Sequence changes in a minibinder against a tail fiber assembly protein

Target, a tail fiber assembly protein from Enterobacteriaceae: MNNYIYSPSRNMFYPLSLQDVYEQAGEWPEDGAEVDDAVYMEFAANTPLKGKCRAAGQDGCPVWVDLPDPDLDTVIAEARQEKKRLQIAATEVIAPLERAVRLGMATEEEMVLLTEWEKYSVLLNRVDVSKPMDITWPEMPDVA

Starting binder, 86 residues: SKKKKKRREAENTPFGQKLKVIDKKFKKLVAKYPKKPELAEILHPIYSKFNKIYVDYLDDEDLEIDKDETLKEFNKKIEEFKKLAQ

A model of the two together, with the target as the first chain:
Amino acid sequence: MNNYIYSPSRNMFYPLSLQDVYEQAGEWPEDGAEVDDAVYMEFAANTPLKGKCRAAGQDGCPVWVDLPDPDLDTVIAEARQEKKRLQIAATEVIAPLERAVRLGMATEEEMVLLTEWEKYSVLLNRVDVSKPMDITWPEMPDVA
Amino acid sequence: SKKKKKRREAENTPFGQKLKVIDKKFKKLVAKYPKKPELAEILHPIYSKFNKIYVDYLDDEDLEIDKDETLKEFNKKIEEFKKLAQ
Repeated sequence: MNNYIYSPSRNMFYPLSLQDVYEQAGEWPEDGAEVDDAVYMEFAANTPLKGKCRAAGQDGCPVWVDLPDPDLDTVIAEARQEKKRLQIAATEVIAPLERAVRLGMATEEEMVLLTEWEKYSVLLNRVDVSKPMDITWPEMPDVA
Repeated sequence: SKKKKKRREAENTPFGQKLKVIDKKFKKLVAKYPKKPELAEILHPIYSKFNKIYVDYLDDEDLEIDKDETLKEFNKKIEEFKKLAQ
């Protein structure tokens, strides 16, 4: 039983239950063809395949295609953002452990955890995001 | 017909009337943004889930569902969508 059409020119699925509303607005796609609900589930409702996006195939059916390569500046900016996010997260873990050690209240496990997170933070600071294809992210320690 | 009379009876229940109000809210949002595919991608699956429940209830007013939770869920999703679309 089919509940959707797919419009290749719009790369969009439309529910048949909304056809009248879209027709009154003059926006029901003329190139739409009914598709099996399984096609809708794969290409619209479910999470896209990793590294892929939906596009109209040559036969007018949806297909997965590779995402375009982002430009270098975009990749650098994304890497810089990720480094900053990880640095902030490490600081949030380290701060209470440092307090426990400074106050003489740290357990042996907390002292080991602090050392591991401080090593991680040092390695993280050294990550060079200007060459994002060459990045090796340090392994994050266990958090609890 | 017997089917049409049964659907009218279900529509006239308090829950049926509330579903009708929600259906009109969805269709008003569709009509407001017919050329916005990014909004349609969000709205279409939500409406499809709602429409299935609405049609199922009209065909069987004894449908086993949590009526209060259903109304809360879709009214919440409508309000969330309106904020997103602003």

No binder described here was made or assayed; all structures and effects on binding were computed.

The starting binder met the target through helix 2, helix 3 and the loop between them. Binder K27, V30, P34 and Y47 covered a mostly nonpolar patch formed by target L18, V21, Y22 and A25. Binder H44 lay against target Y14, P15 and Y22, hydrogen bonding to Y22 and to the backbone of target F13, a strand residue. Binder P37 and E41 rested on target M12, and binder S48 hydrogen bonded to target Y4. Salt bridges joined binder K35 to target E27 and binder E41 to target R54. Each design was made from, and compared with, the best sequence at that point, termed the parent sequence.

Design 1. In the K35→A + E41→S + S48→D variant, predicted recognition of the target was poorer. The shortened side chains at 35 and 41 still touched target E27 and M12, but the salt bridges to target E27 and R54 were gone, and binder P37 left M12. Binder D48 hydrogen bonded to target Y4 and Y40. The lost charge pairs may have outweighed that added bonding, although no change was assessed alone. The parent sequence was kept.

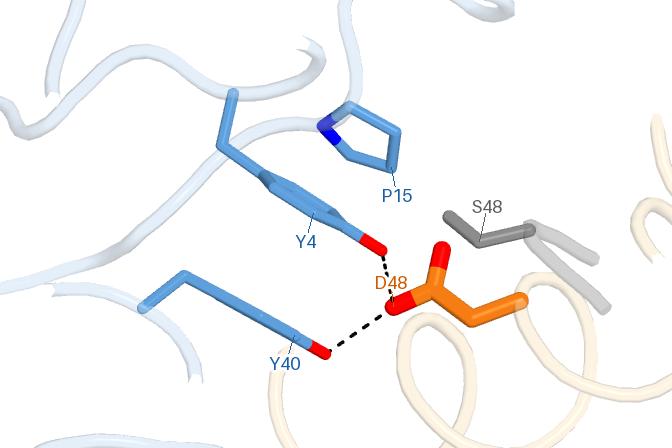
Binder S48→D with target Y4, P15 and Y40; in the close-ups, the old side chain is gray, the new one orange and target residues blue. Dashes in these pictures mark polar contacts in a single prediction; the text follows the consensus of the predictions, so the two can differ.

Design 2. The computed effect of H44→S on binding, judged against the parent sequence, was a large reduction. The binder could no longer be placed reliably on the target. Serine is probably too short to span from helix 3 to the F13 backbone and Y22 of the target, and it has no ring to lay against target Y14 and P15. The change was discarded.

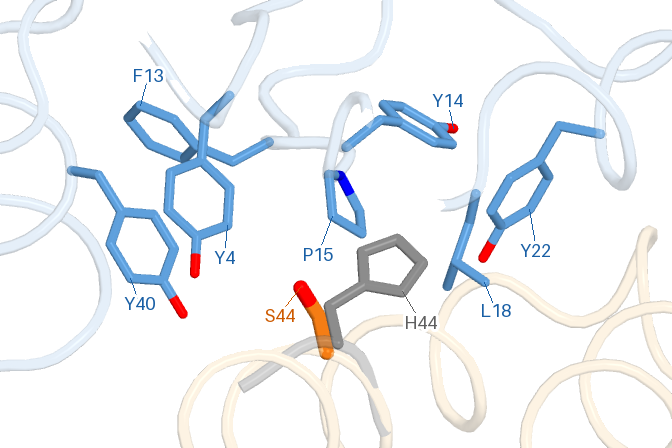
Binder H44→S among target residues including F13, Y14, P15 and Y22.

Design 3. The binder with K27→R + E41→K + S48→A was expected to bind far less avidly than the parent sequence. In a shifted pose, binder R27 stayed on target V21, paired with target D20 and hydrogen bonded to the backbone of target S17. However, binder K41 made no lasting contact, and A48 lacked the hydroxyl that had bonded to target Y4. Replacing the acidic partner of target R54 with a like charge plausibly contributed. None of the changes was retained.

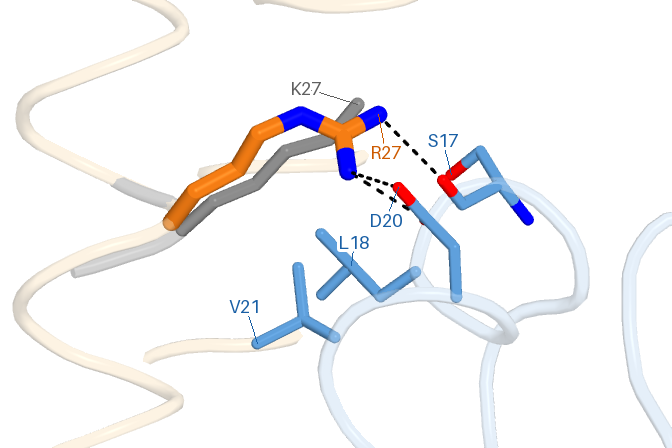
Binder K27→R with target S17, L18, D20 and V21, the old binder superposed on the new pose.

Design 4. The binder was modified through H44→Y, and its predicted affinity fell sharply. No dependable model of the complex emerged. Tyrosine preserved an aromatic ring, but it is longer than histidine and lacks the ring nitrogens suited to bonding with target F13 and Y22. Aromatic character alone thus appeared insufficient, and H44 was kept.

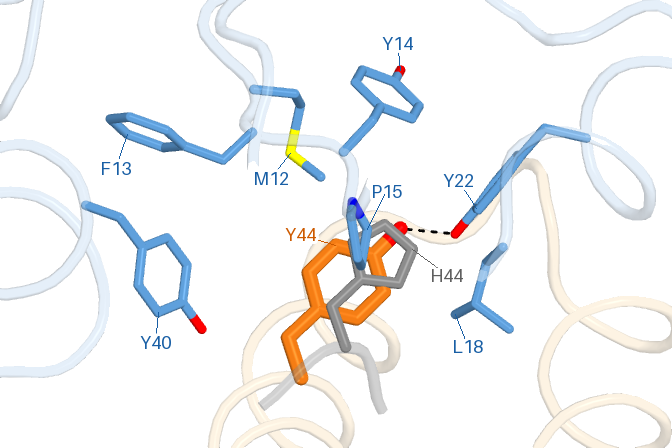
Binder H44→Y among target residues including M12, F13, Y14, P15 and Y22.

Design 5. For A31→G + K35→L + P37→L, binding was expected to fall steeply. Binder L35 lay against target E27 without complementing its charge, and position 37 exchanged target M12 for target R10. Binder G31, like the alanine, only grazed target V21, while binder Y47 gained contact with target P15. Leucines beside charged residues, or a glycine loosening helix 2, could have been responsible. The design was set aside.

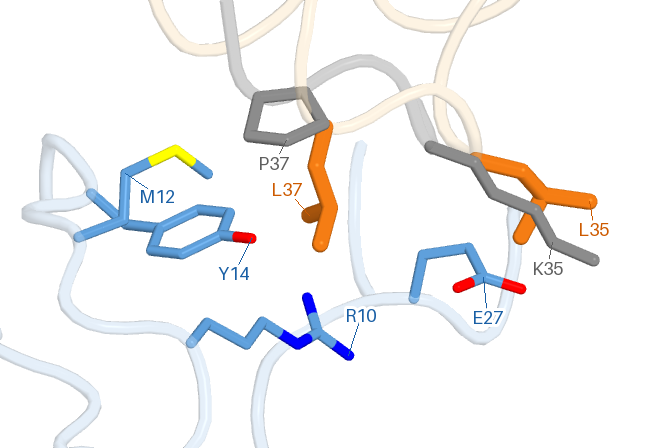
Binder K35→L + P37→L with target R10, M12, Y14 and E27.

Design 6. When V30→W + P37→R + S48→F was introduced, the binder was predicted to bind much worse. Its placement was too uncertain for new contacts to be read. Each change enlarged a residue already in contact: V30 with target L18, V21 and Y22, P37 with target M12, and S48 with target Y4. Crowding was therefore a possible cause, and the parent sequence stood.

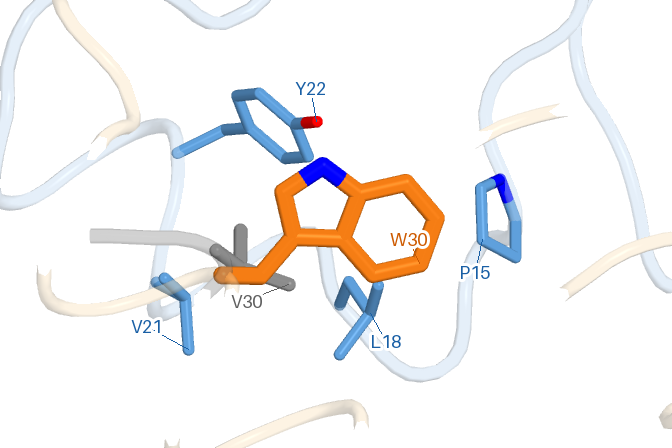
Binder V30→W with target P15, L18, V21 and Y22.

Design 7. In the A40→L + H44→E + N51→E variant, modelled recognition of the target was much poorer, and no well-defined pose was found. Of these helix 3 residues, A40 had only brushed target M12 and Y22, and N51 target S17. The likeliest liability was E44, which removed the histidine ring and brought a charge to a largely nonpolar site, but its effect was not isolated. The changes were dropped.

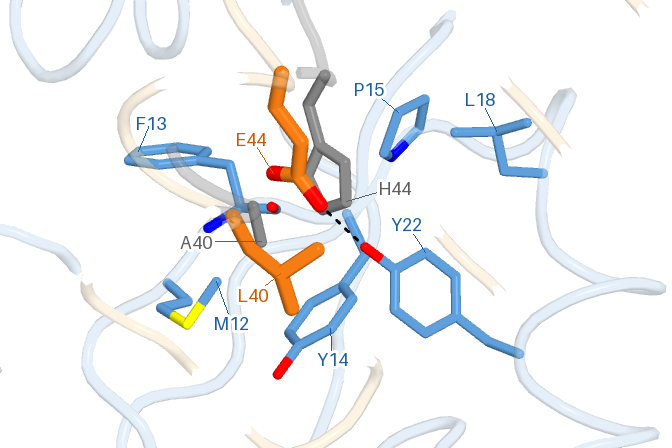
Binder A40→L + H44→E with target M12, F13, Y14, P15, L18 and Y22.

Design 8. The predicted effect of A31→I + E41→S + N51→Y on binding was a reduction. Binder I31 reached target Y22 and A25, and binder Y51 reached target L18 and V21. The pose moved, however: binder V30 lost L18 and V21, binder P34 lost Y22, and position 41 no longer engaged target M12 or R54. The new packing seemed to displace existing contacts more than add to them. The parent sequence was unchanged.

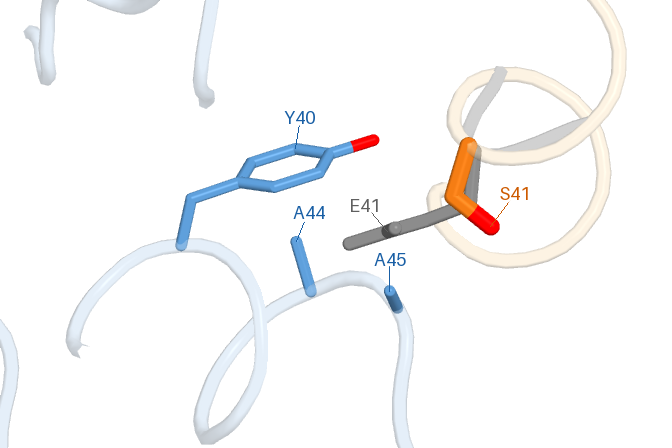
Binder E41→S with target Y40, A44 and A45, the old binder superposed on the new pose.

Design 9. The binder with A31→L + K35→Y + N51→S was expected to bind far less avidly than the parent sequence. Binder L31 spread over target V21, Q24 and A25, but binder P34 lost target Y22, as it had in design 8. Binder Y35 touched target E27 without a salt bridge, and position 51 remained at the fringe of target S17. Weaker anchoring of the loop may have accounted for the result. The design was not carried forward.

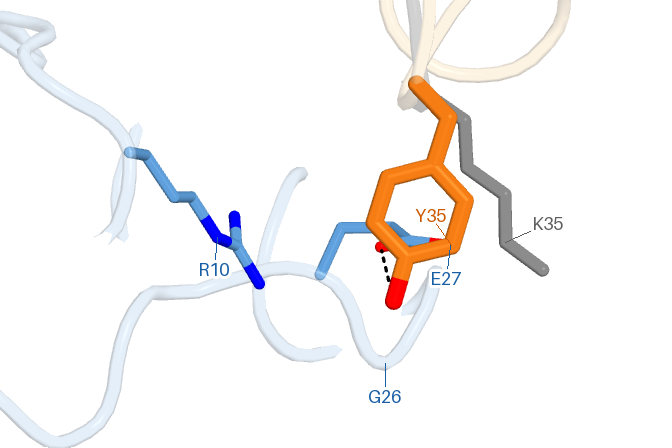
Binder K35→Y with target R10, G26 and E27.

Design 10. The binder was modified through P34→M, and its predicted affinity rose. From the loop, methionine kept the proline's contacts with target Y22, A25 and E27 and extended to target V21. Binder K27 also gained a salt bridge to target D20, and binder N51 settled against target S17. A long, flexible, nonpolar side chain presumably followed this helical surface more closely than the compact proline ring. This design became the parent sequence.

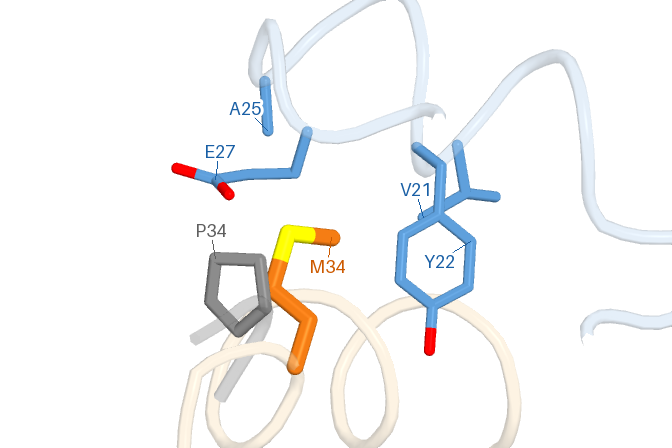
Binder P34→M with target V21, Y22, A25 and E27.

Design 11. For V30→L + K35→Q + Y47→L, binding was expected to fall. Binder L30 retained target Y22 but not L18 or V21, binder L47 retained target L18 but not S17, and binder Q35 offered target E27 a hydrogen bond in place of a salt bridge. Binder K27 also lost target D20, and binder M34 lost V21. New hydrogen bonds from helix 3 to target F13 and S17 apparently did not compensate, and the changes were discarded.

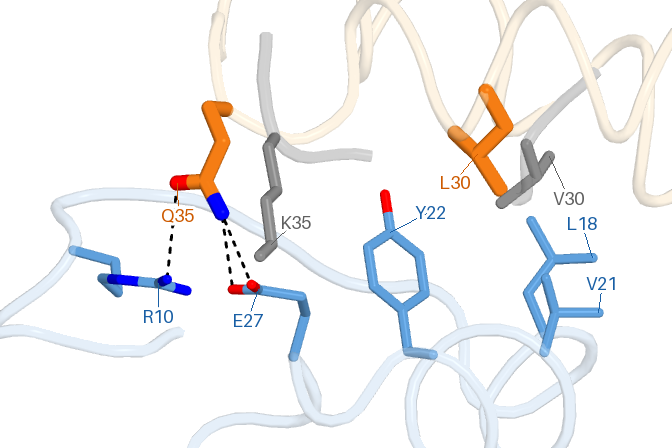
Binder V30→L + K35→Q with target R10, L18, V21, Y22 and E27.

Design 12. When A40→Y + H44→F + N51→H was introduced, the binder was predicted to bind much worse. Binder F44 lay against target Y4, P15 and L18 but could not reproduce the histidine's hydrogen bonds. The binder's new Y40 bonded to target Y22, and its H51 stayed on target S17, yet nothing replaced the bond to the target F13 backbone. Contacts with target M12 and R54 also vanished, suggesting a loosened hold on the strands. The parent sequence was kept.

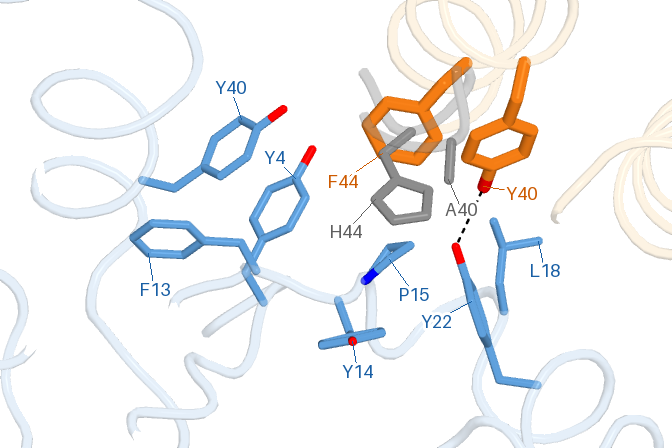
Binder A40→Y + H44→F among target residues including Y4, F13, P15, L18 and Y22.

Design 13. In the V30→H + A40→M + P45→T variant, predicted recognition of the target was far poorer. With no trustworthy pose, the cause could not be read from contacts. Binder A40 and P45 had been peripheral, whereas V30 had sat on target L18, V21 and Y22, where a larger, more polar histidine may have fitted badly. None of the changes was retained.

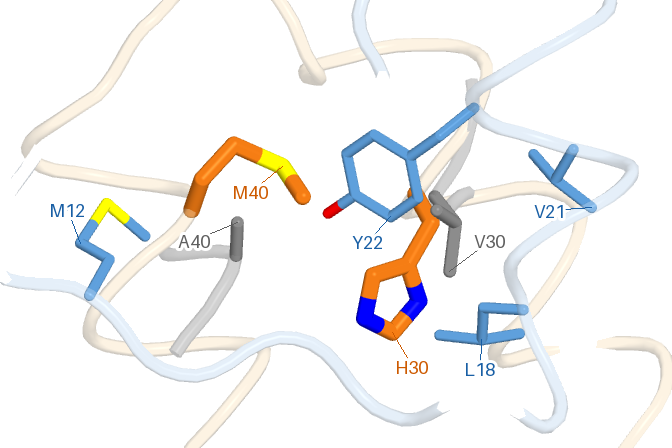
Binder V30→H + A40→M with target M12, L18, V21 and Y22.

Design 14. The computed effect of K24→R + K36→I + P45→Y on binding was an improvement. In helix 3, proline had only skimmed target Y4 and Y40, whereas tyrosine reached target A45, and binder S48 now rested against Y4. Binder positions 24 and 36 made no persistent contact before or after. An aromatic ring covering the target alanine was the most evident explanation, though the other changes could have contributed. All three entered the parent sequence.

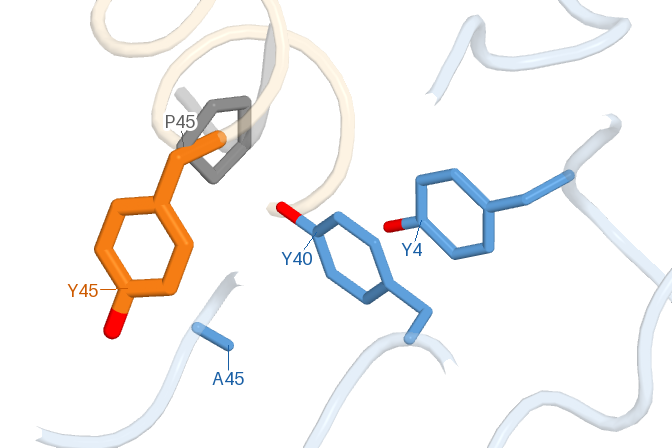
Binder P45→Y with target Y4, Y40 and A45.

Design 15. The binder with E11→L + K20→A + Y45→F was expected to bind about as avidly as the parent sequence. Binder positions 11 and 20, in helices 1 and 2, did not engage the target. Binder F45 kept the contact with target A45, suggesting that the tyrosine hydroxyl was dispensable. Binder P37 slipped off target M12 without evident net cost. The parent sequence stayed as it was.

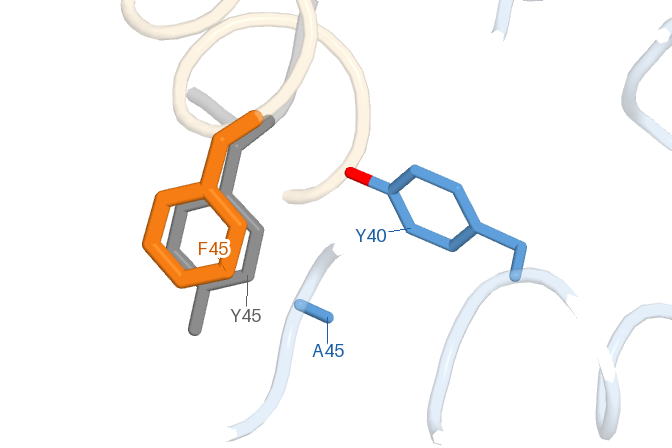
Binder Y45→F with target Y40 and A45.

Design 16. The binder was modified through K35→Y + E41→V + Y45→V, and its predicted affinity fell. Binder Y35 hydrogen bonded to target E27, but the salt bridges to target E27 and R54 were lost, and binder V45 fell short of target A45. Packing against target M12 and Y4 also diminished. Lost charge and lost reach probably both played a part. The design was set aside.

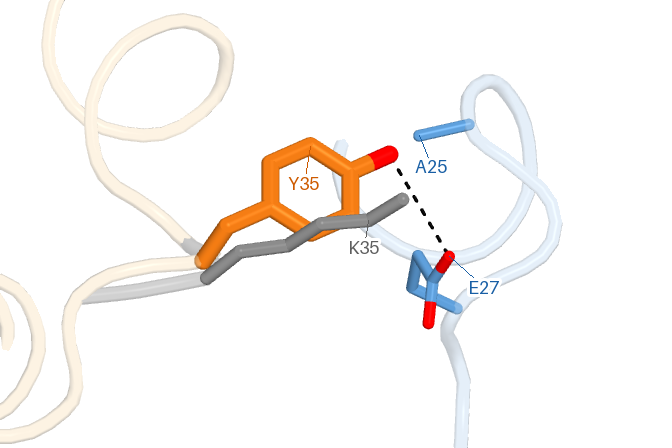
Binder K35→Y with target A25 and E27, the old binder superposed on the new pose.

Design 17. For K27→Q + V30→M + Y45→G, binding was expected to fall greatly. Neutral binder Q27 gave up target D20 and L18 and scarcely met target V21, which binder M30 also left. Glycine removed the ring from target A45 and may have made helix 3 more flexible. Packing thus thinned along both contacting helices, a plausible reason for the size of the drop. The changes were not kept.

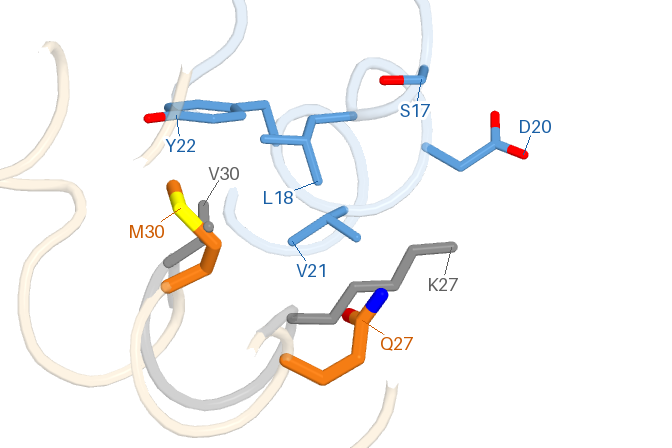
Binder K27→Q + V30→M with target S17, L18, D20, V21 and Y22.

Design 18. When L63→A was introduced, the binder was predicted to bind about equally well. Neither leucine nor alanine at this loop position made a stable contact with the target, consistent with a site outside the interface. The parent sequence retained L63.

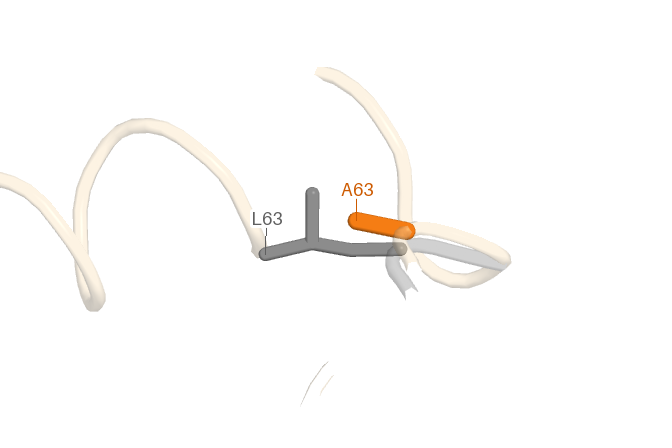
Binder L63→A, the old binder superposed on the new pose, with no target residue near enough to be drawn.

Design 19. In the M34→L + P37→D + N51→L variant, modelled recognition of the target was poorer. Binder L34, shorter than methionine, missed target V21, and binder L51 only grazed target S17. Binder D37 stayed on target M12 and paired with target R10. That gain seemingly failed to offset losses elsewhere: the salt bridge of binder K27 to target D20, the contact of binder Y47 with S17, and the hydrogen bond of binder S48 to target Y4. The changes were discarded.

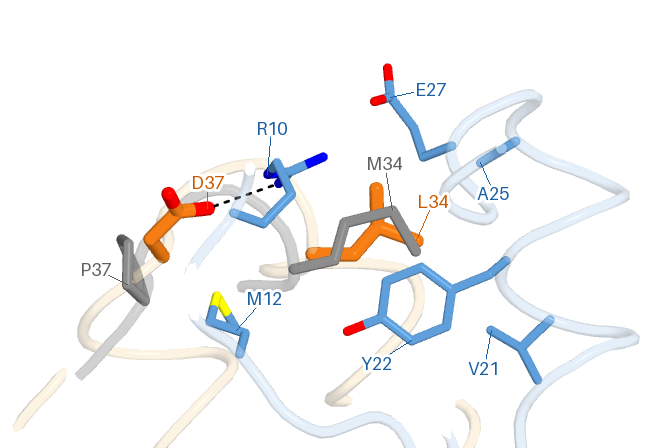
Binder M34→L + P37→D with target R10, M12, V21, Y22, A25 and E27.

The best sequence overall was design 14, which differed from the start by K24→R + P34→M + K36→I + P45→Y. It was predicted to bind far better than the starting binder, and its interface was modelled with confidence.

Final binder: SKKKKKRREAENTPFGQKLKVIDRKFKKLVAKYMKIPELAEILHYIYSKFNKIYVDYLDDEDLEIDKDETLKEFNKKIEEFKKLAQ

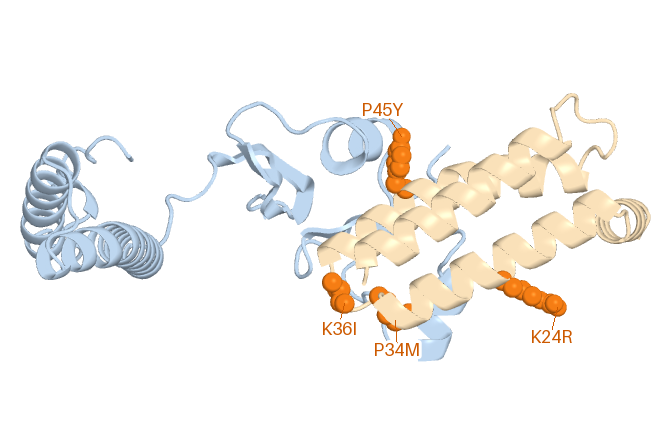
The whole final complex, with the target pale blue, the binder pale orange and side chains that differ from the start as orange spheres.

The predictions favored a binder built around histidine at position 44, whose ring combined packing with hydrogen bonds to the F13 backbone and Y22 of the target. Serine and tyrosine were each very costly alone, and designs containing glutamate or phenylalanine there also fared very poorly. Over the nonpolar patch at target L18, V21, Y22 and A25, the preferred binder residues were a compact valine at 30, a long, flexible methionine at 34 and tyrosine at 47. An aromatic ring at binder position 45, either tyrosine or phenylalanine, appeared to extend the interface to target A45, while binder P37 rested on target M12 and the small hydroxyl side chain of binder S48 served target Y4.

Around this core, the predictions favored complementary charges: binder K27 for target D20, K35 for target E27, and E41 for target R54. Every design that replaced one of these, or V30, was predicted to bind worse, although always alongside other changes. The predictions thus argued against replacing H44, neutralizing or reversing those charges, and enlarging binder positions 30 or 31, where added bulk came with the loss of existing contacts or of a defined pose.